# Editing a nanobody against a glutaredoxin domain

The binder covers a charge-rich helical face and nearby loops on its target, a glutaredoxin domain-containing protein from the Terrabacteria group.

Target sequence: MSERTTNDDGSPAGDGVTVYGATWCHDTKRSRALLERVGVAYSFVDIDRDNAAGQWVERHNGGGRSIPVIVLPDGTSMTEPGDEELETALQAAGSLN

Starting nanobody: QVQLVESGGGLVQAGGSLRLSCAASGFTFDNLIMHWYRQAPGKEREWVAAIEDEDGSTHYADSVKGRFTISRDNAKNTVYLQMNSLKPEDTAVYYCNVDEADSVDEEDWYWGQGTQVTVSA

The predicted pose of the binder on its target:
């Protein structure tokens, strides 16, 4: 069974938290570390390996490939959030345990 | 013990070039990502460039694309940043950073002491 992380246009396909980023990116790693530390499951989309996702990030940001871009189940999206901003948004979206 | 030593900074006129070096030693893991960051006075530390150990892939911040080139000498465990067409806004302390490619733990990130680059108008 194939499970899609993103749609054909690069947008999030699932109902959970989606992290667009790159494995080499410290800000991506910092946000992923927060999600793992607080026990929130997420899908990671590597924009170096998924061109449609990279283009989606560019359109979403209004140009440029600033990462990470994090999309929450309530539709909230954040670009390069600090840990405090991300944790606050997770609480508001009901994603924290 | 892990050590990162940056060198090559200095004072240069706008339009000029500098080459930074960062020598890394003491690491026990072999799949590294090496980065350059910079911090201008009164600003947050800003990512500049990265090079991956596994396949040599390079990545650049938009503000430096086409002007800066990151490279690595794997035999010497040294990363370089060739900076061309320098602008006054490139003035900053430049930091070398190394981490393990597959780890998200910030405790595994190692930083050098920095080298000052000053670009005069």
């Amino acid at each position: 069974m194939s499970e899609r992380t993103t749609n054909d246009d690069g947008s999030p396909a699932g109902d959970g938290v989606t992290v667009y980023g790159a494995t080499w990116c410290h800000d991506t790693k910092r946000s992923r570390a927060l999600l793992e530390r607080v026990g929130v499951a997420y899908s990671f989309v590597d924009i170096d390996r998924d061109n449609a996702a990279g283009q989606w990030v560019e359109r979403h940001n209004g140009g440029g490939r600033s990462i990470p871009v994090i999309v929450l189940p309530d539709g909230t999206s954040m670009t390069e959030p600090g840990d405090e901003e991300l944790e606050t948004a997770l609480q508001a979206a009901g994603s924290l345990n | 013990q892990v050590q990162l030593v940056e060198s090559g900074g200095g004072l240069v006129q706008a339009g000029g070039s500098l080459r930074l070096s960062c020598a890394a030693s003491g690491f026990t893991f072999d799949n590294l990502i090496m980065h350059w960051y910079r911090q201008a006075p009164g600003k947050e530390r800003e990512w500049v460039a990265a090079i991956e150990d596994e396949d040599g892939s390079t990545h650049y911040a938009d503000s430096v694309k086409g002007r800066f080139t990151i490279s690595r000498d794997n035999a010497k465990n040294t990363v370089y940043l060739q900076m061309n067409s320098l602008k006054p806004e490139d003035t900053a302390v430049y930091y070398c950073n190394v981490d393990e490619a597959d780890s998200v733990d910030e405790e595994d990130w190692y930083w050098g002491q920095g080298t000052q680059v000053t670009v005069s108008a």

Numbering runs sequentially along each chain, not by an antibody scheme. Every effect described rests on a prediction of the interface, so structures and outcomes alike are computed, not measured.

At the outset, binder I33, H35, W47 and H59 gather around W24 in a target loop. Binder Y37, N97, D99, W109 and W111 meet target H26, and CDR3 continues along the helix over target K29 to A33. Each step edits the reference, the best design so far. Residues belong to the binder unless marked as the target's.

## Step 1

With H59W in CDR2 and E100D in CDR3, the modelled interface deteriorates. H59 packs against and hydrogen-bonds to target W24 in the reference, while the backbone of E100 bonds to target K29. The variant has no reliable placement, so neither edit can be singled out.

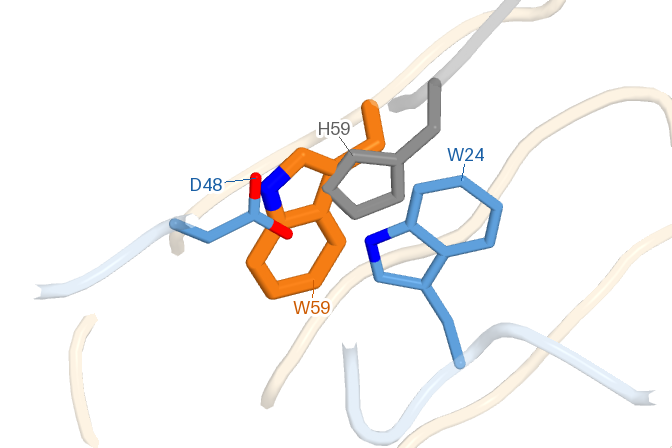
H59W near target W24 and D48, with the old side chain gray, the new one orange and target residues blue. These views use one predicted model apiece and draw its polar contacts as dashes; the text counts only contacts that most of the models share.

## Step 2

The CDR3 pair S103G and E106D makes the modelled interface deteriorate. The reference has a backbone hydrogen bond from S103 to target K29 and a salt bridge from E106 to target R30. Glycine may loosen the loop and aspartate has less reach, but the new pose is too uncertain to confirm either idea.

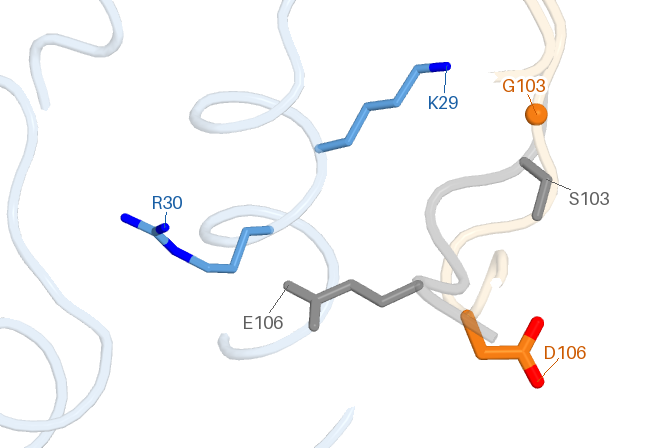
S103G and E106D with target K29 and R30.

## Step 3

Combining H59W and E100D with N97M in CDR3, the variant sees its modelled interface deteriorate. Methionine cannot reproduce the hydrogen bond from N97 to target H26. However, the other two edits already give an uncertain pose, as happens here, so little is learned about methionine.

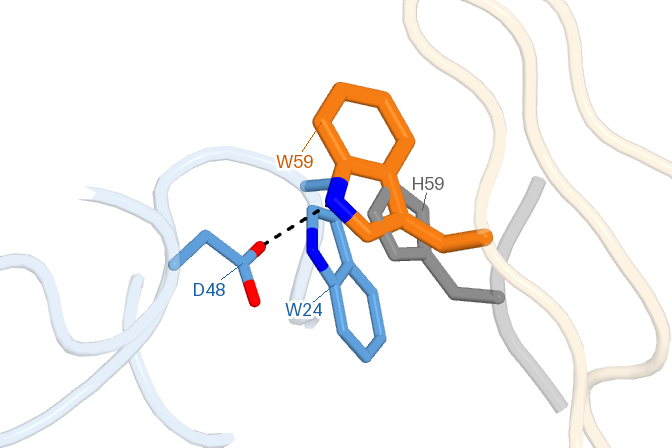
H59W beside target W24 and D48.

## Step 4

E52R and H59W in CDR2 come with A101E in CDR3, and the modelled interface improves. A101 only grazes the target, whereas E101 packs and hydrogen-bonds with target T23. W59 still packs on target W24 and now also contacts and bonds to target D48. R52 trades one like-charge neighbour, target D48, for another, target R49.

The added contacts plausibly help, though credit cannot be divided. All three edits enter the reference.

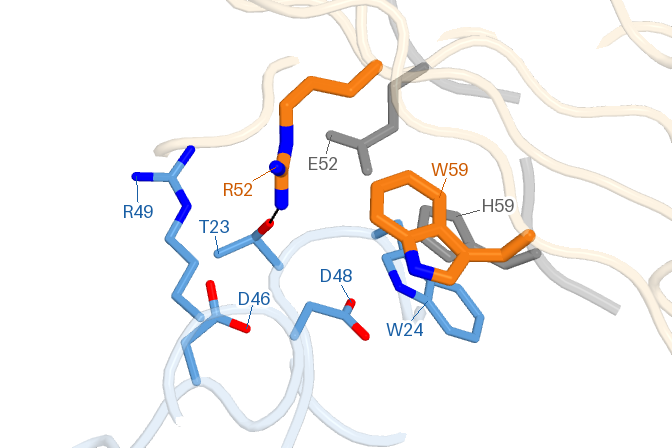
H59W and E52R near target T23, W24, D46, D48 and R49.

## Step 5

After H35N in CDR1 and N97M, the modelled interface improves greatly. N35 gives up histidine's packing on target W24, and M97 packs against target H26 where asparagine made a hydrogen bond.

The neighbours adjust. Y37 moves its hydrogen bond from target H26 to target D27, A50 meets target W24, and E101 bonds to that tryptophan's backbone, while W59 leaves target D48. A smaller residue at 35 and a flexible, nonpolar one at 97 may let the two target rings settle better. Both edits are kept.

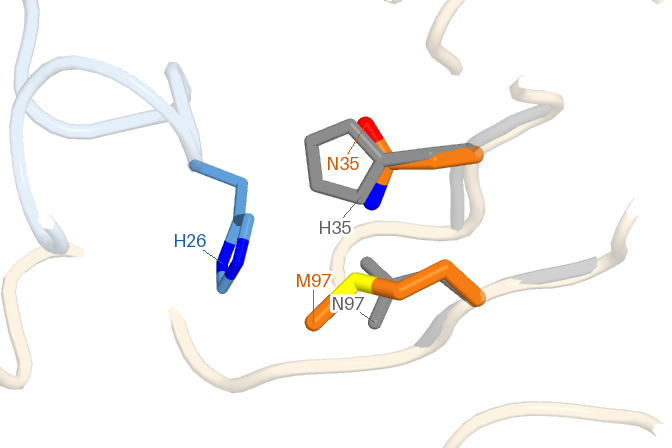
N97M and H35N at target H26, with the old binder laid onto the new pose.

## Step 6

E100D and V104I, both in CDR3, cause the modelled interface to deteriorate sharply. D100 retains the backbone bond to target K29, and I104 adds target E36 to valine's contacts with target K29, R32 and A33. The cost may lie elsewhere: Y37 switches back to target H26, and both A50 packing and the E101 backbone bond at target W24 disappear.

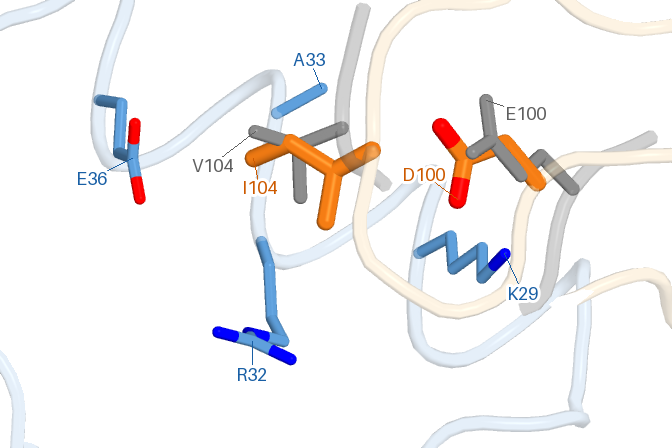
V104I and E100D with target K29, R32, A33 and E36.

## Step 7

With I33R in CDR1 and V104A, the modelled interface deteriorates badly, and no dependable pose emerges. I33 normally lies against target W24, and V104 against the target helix. Adding charge to one nonpolar contact and shrinking the other could each be costly.

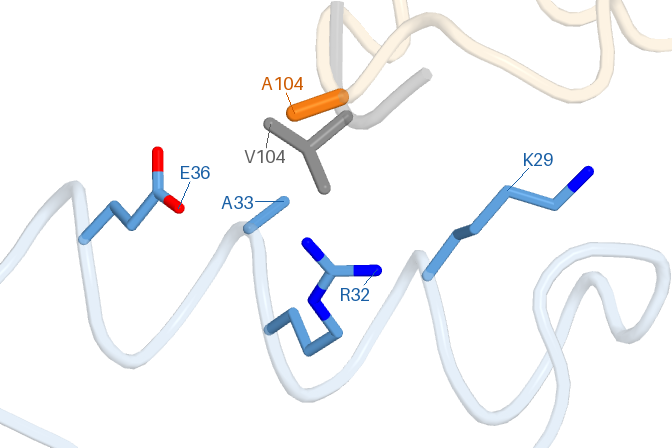
V104A laid onto the earlier design's pose, near target K29, R32, A33 and E36.

## Step 8

W59H and M97N restore two starting residues, and the modelled interface deteriorates markedly. H59 still packs on target W24, but N97 scarcely reaches target H26. R52 and W111 gain contacts with those two rings, while E101 loses its hold on target W24. At least one of the two larger side chains appears to matter.

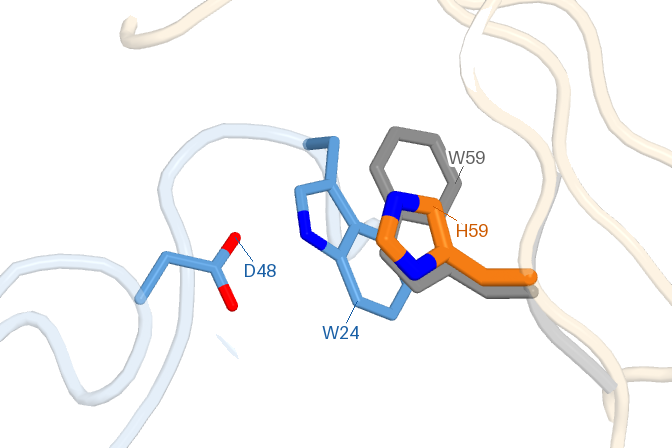
W59H beside target W24 and D48.

## Step 9

When L32A in CDR1 accompanies V104I, the modelled interface improves. Position 32 makes no lasting target contact in either form. Isoleucine again extends the helix packing to target E36, a plausible benefit, although an indirect effect of A32 is possible. The contrast with step 6 casts suspicion on E100D. Both edits join the reference.

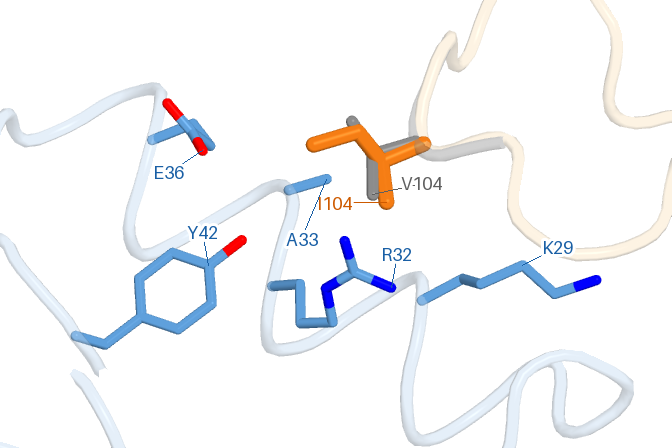
V104I with target K29, R32, A33, E36 and Y42.

## Step 10

The modelled interface deteriorates steeply with I33V and I104L, leaving the binder's position unresolved. Valine offers less surface to target W24, and leucine branches differently from the isoleucine lying on the target helix. Nonpolar character alone seems insufficient at one or both sites.

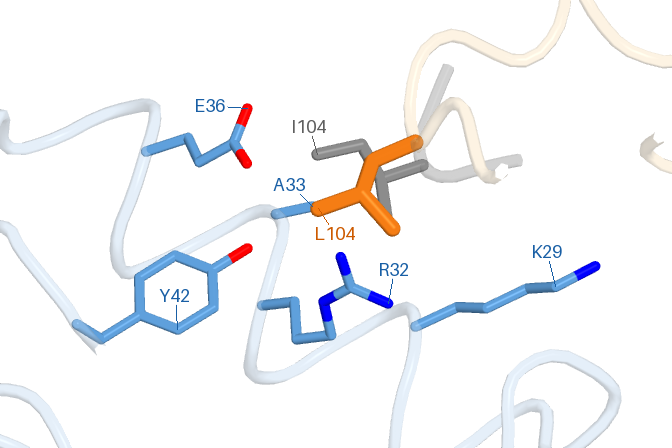
I104L with target K29, R32, A33, E36 and Y42.

## Step 11

Under D53V in CDR2 and E100D, the modelled interface deteriorates severely. Neither residue at 53 holds a target contact, and D100 keeps its backbone bond. Yet Y37 loses target D27, and A50 and E101 stop packing on target W24. The resemblance to step 6 suggests that the shared E100D disturbs the fit indirectly.

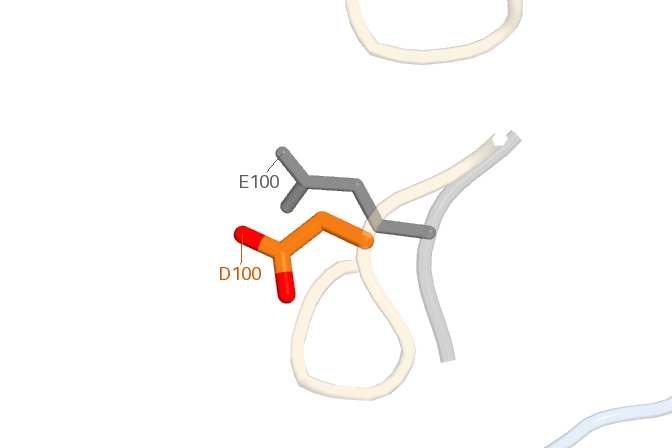
E100D, with no target residue close enough to be drawn.

## Step 12

D30S in CDR1 is paired with E100D, and the modelled interface deteriorates. Position 30 has no persistent target contact, and the backbone bond at 100 survives. Nearby D102, however, loses its packing and backbone bond with target T23 and its salt bridge to target R32. Glutamate at 100 may support the shape of CDR3.

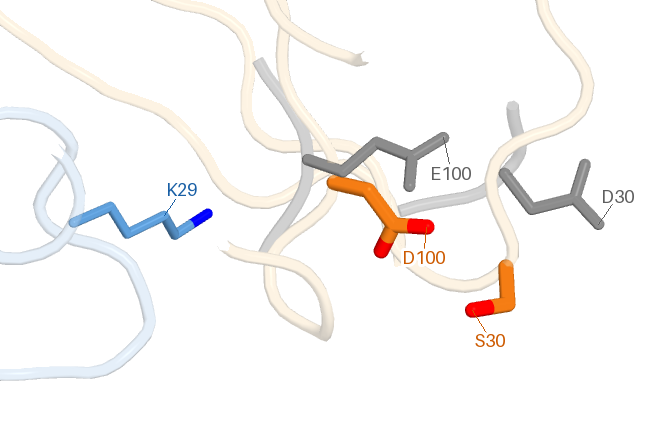
E100D and D30S, with target K29.

## Step 13

With E54A and D55S in CDR2 and E106P in CDR3, the modelled interface deteriorates heavily, and the pose becomes uncertain. Neither CDR2 residue has a steady target contact in the reference. E106 by now packs on target A33 and forms a salt bridge with target R37, a bridge proline cannot make. The three effects cannot be separated here.

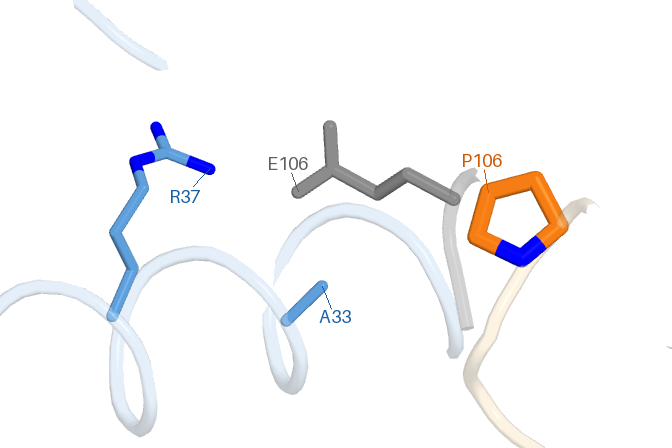
E106P near target A33 and R37.

## Step 14

The CDR3 edits D99I and W109P make the modelled interface deteriorate drastically. D99 had a hydrogen bond to target H26 and a salt bridge to target K29, while W109 covered target H26, K29, R30 and A33. The binder adopts a different pose, with I99 against target R49 and P109 against target W24, suggesting that it has lost an anchor on the helix.

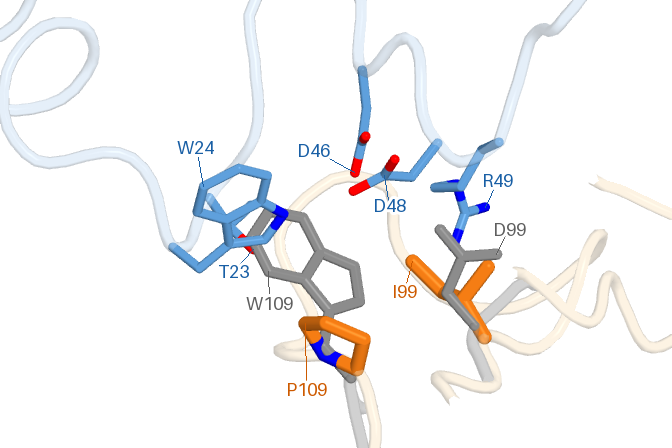
W109P and D99I near target T23, W24, D46, D48 and R49, with the old binder laid onto the new pose.

## Step 15

Given I104V and W109A, the modelled interface deteriorates strongly. V104 only brushes the helix, and A109 makes just a glancing contact with target H26. D102 also loses its salt bridge to target R32. Valine packed adequately in earlier references, so removing the broad tryptophan ring is the likelier cause.

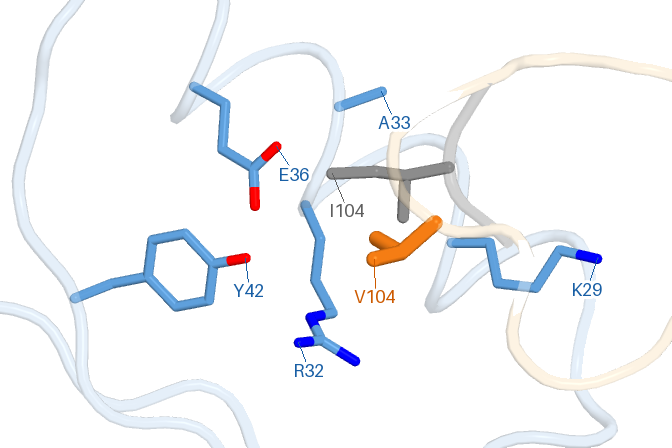
I104V with target K29, R32, A33, E36 and Y42.

## Step 16

E54A and E106P return with S57T in CDR2, and the modelled interface is essentially unchanged, so the reference stands. Positions 54 and 57 hold no target contacts before or after. P106 gives up target A33 and R37, suggesting that the salt bridge is dispensable. This points to D55S in step 13, unless T57 compensates here. The contacts explain neither possibility.

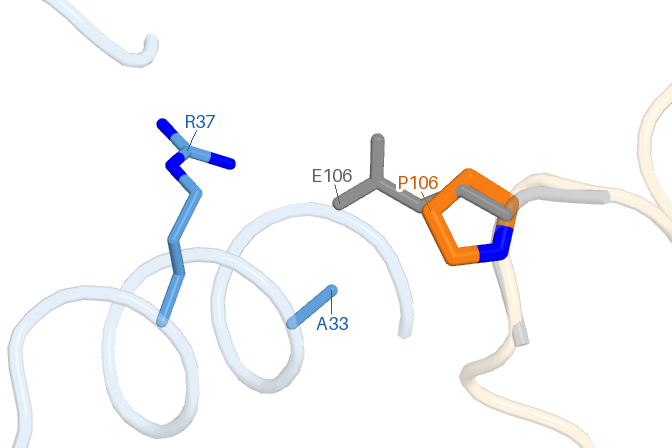
E106P near target A33 and R37.

## Step 17

With E101M and S103E in CDR3, the modelled interface deteriorates substantially, and no trustworthy pose remains. Methionine cannot replace the hydrogen bond from E101 to target T23. S103 only skims target K29, but glutamate adds bulk and charge to an already acidic loop. Either could be responsible.

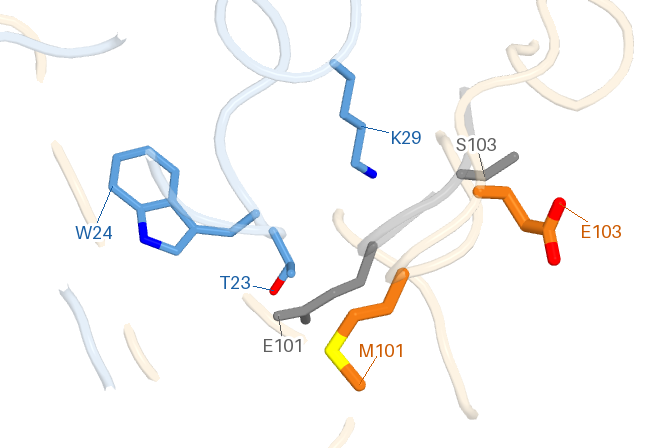
E101M and S103E with target T23, W24 and K29.

## Step 18

A50L in CDR2 and D99G lead the modelled interface to deteriorate sharply, again without a settled pose. Leucine may crowd target W24 where alanine fits, while glycine removes the carboxylate that engages target H26 and K29.

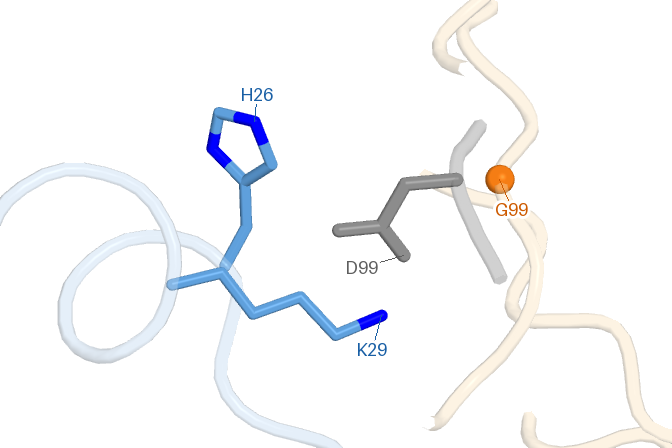
D99G with target H26 and K29.

## What this target wants

The best design is the reference from step 9, carrying L32A, H35N, E52R, H59W, N97M, A101E and V104I. Its modelled interface is confidently placed and greatly improved over the start.

Final nanobody: QVQLVESGGGLVQAGGSLRLSCAASGFTFDNAIMNWYRQAPGKEREWVAAIRDEDGSTWYADSVKGRFTISRDNAKNTVYLQMNSLKPEDTAVYYCMVDEEDSIDEEDWYWGQGTQVTVSA

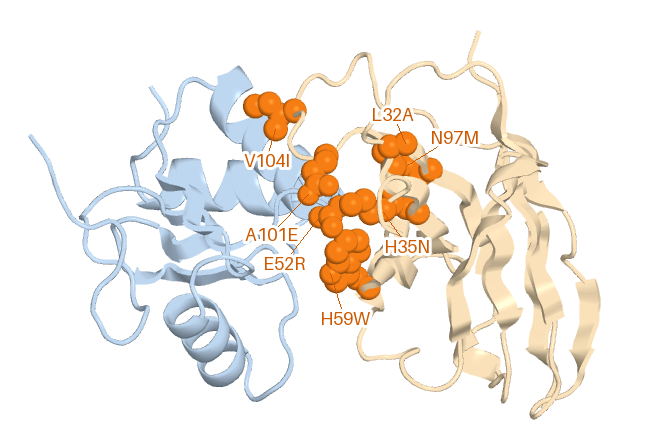
The final complex, with the target pale blue, the binder pale orange and side chains that differ from the start as orange spheres.

The predictions favor nonpolar packing around two target rings. I33, W47, a small A50 and W59 surround target W24, while Y37, M97 and W109 meet target H26. Along the helix, they favor isoleucine at 104 and the broad ring of W109.

They also favor well-placed polar groups: Y37 for target D27, D99 for target H26 and K29, E101 for target T23, and D102 for target T23 and R32. The more peripheral salt bridge from E106 appears optional.

The predictions argue against shortening E100, since every variant with D100 fares worse even when its backbone bond persists. They also discourage stripping D99 or W109, enlarging A50, and replacing I33 or I104. Because every step combines edits, these preferences for single positions remain inferences.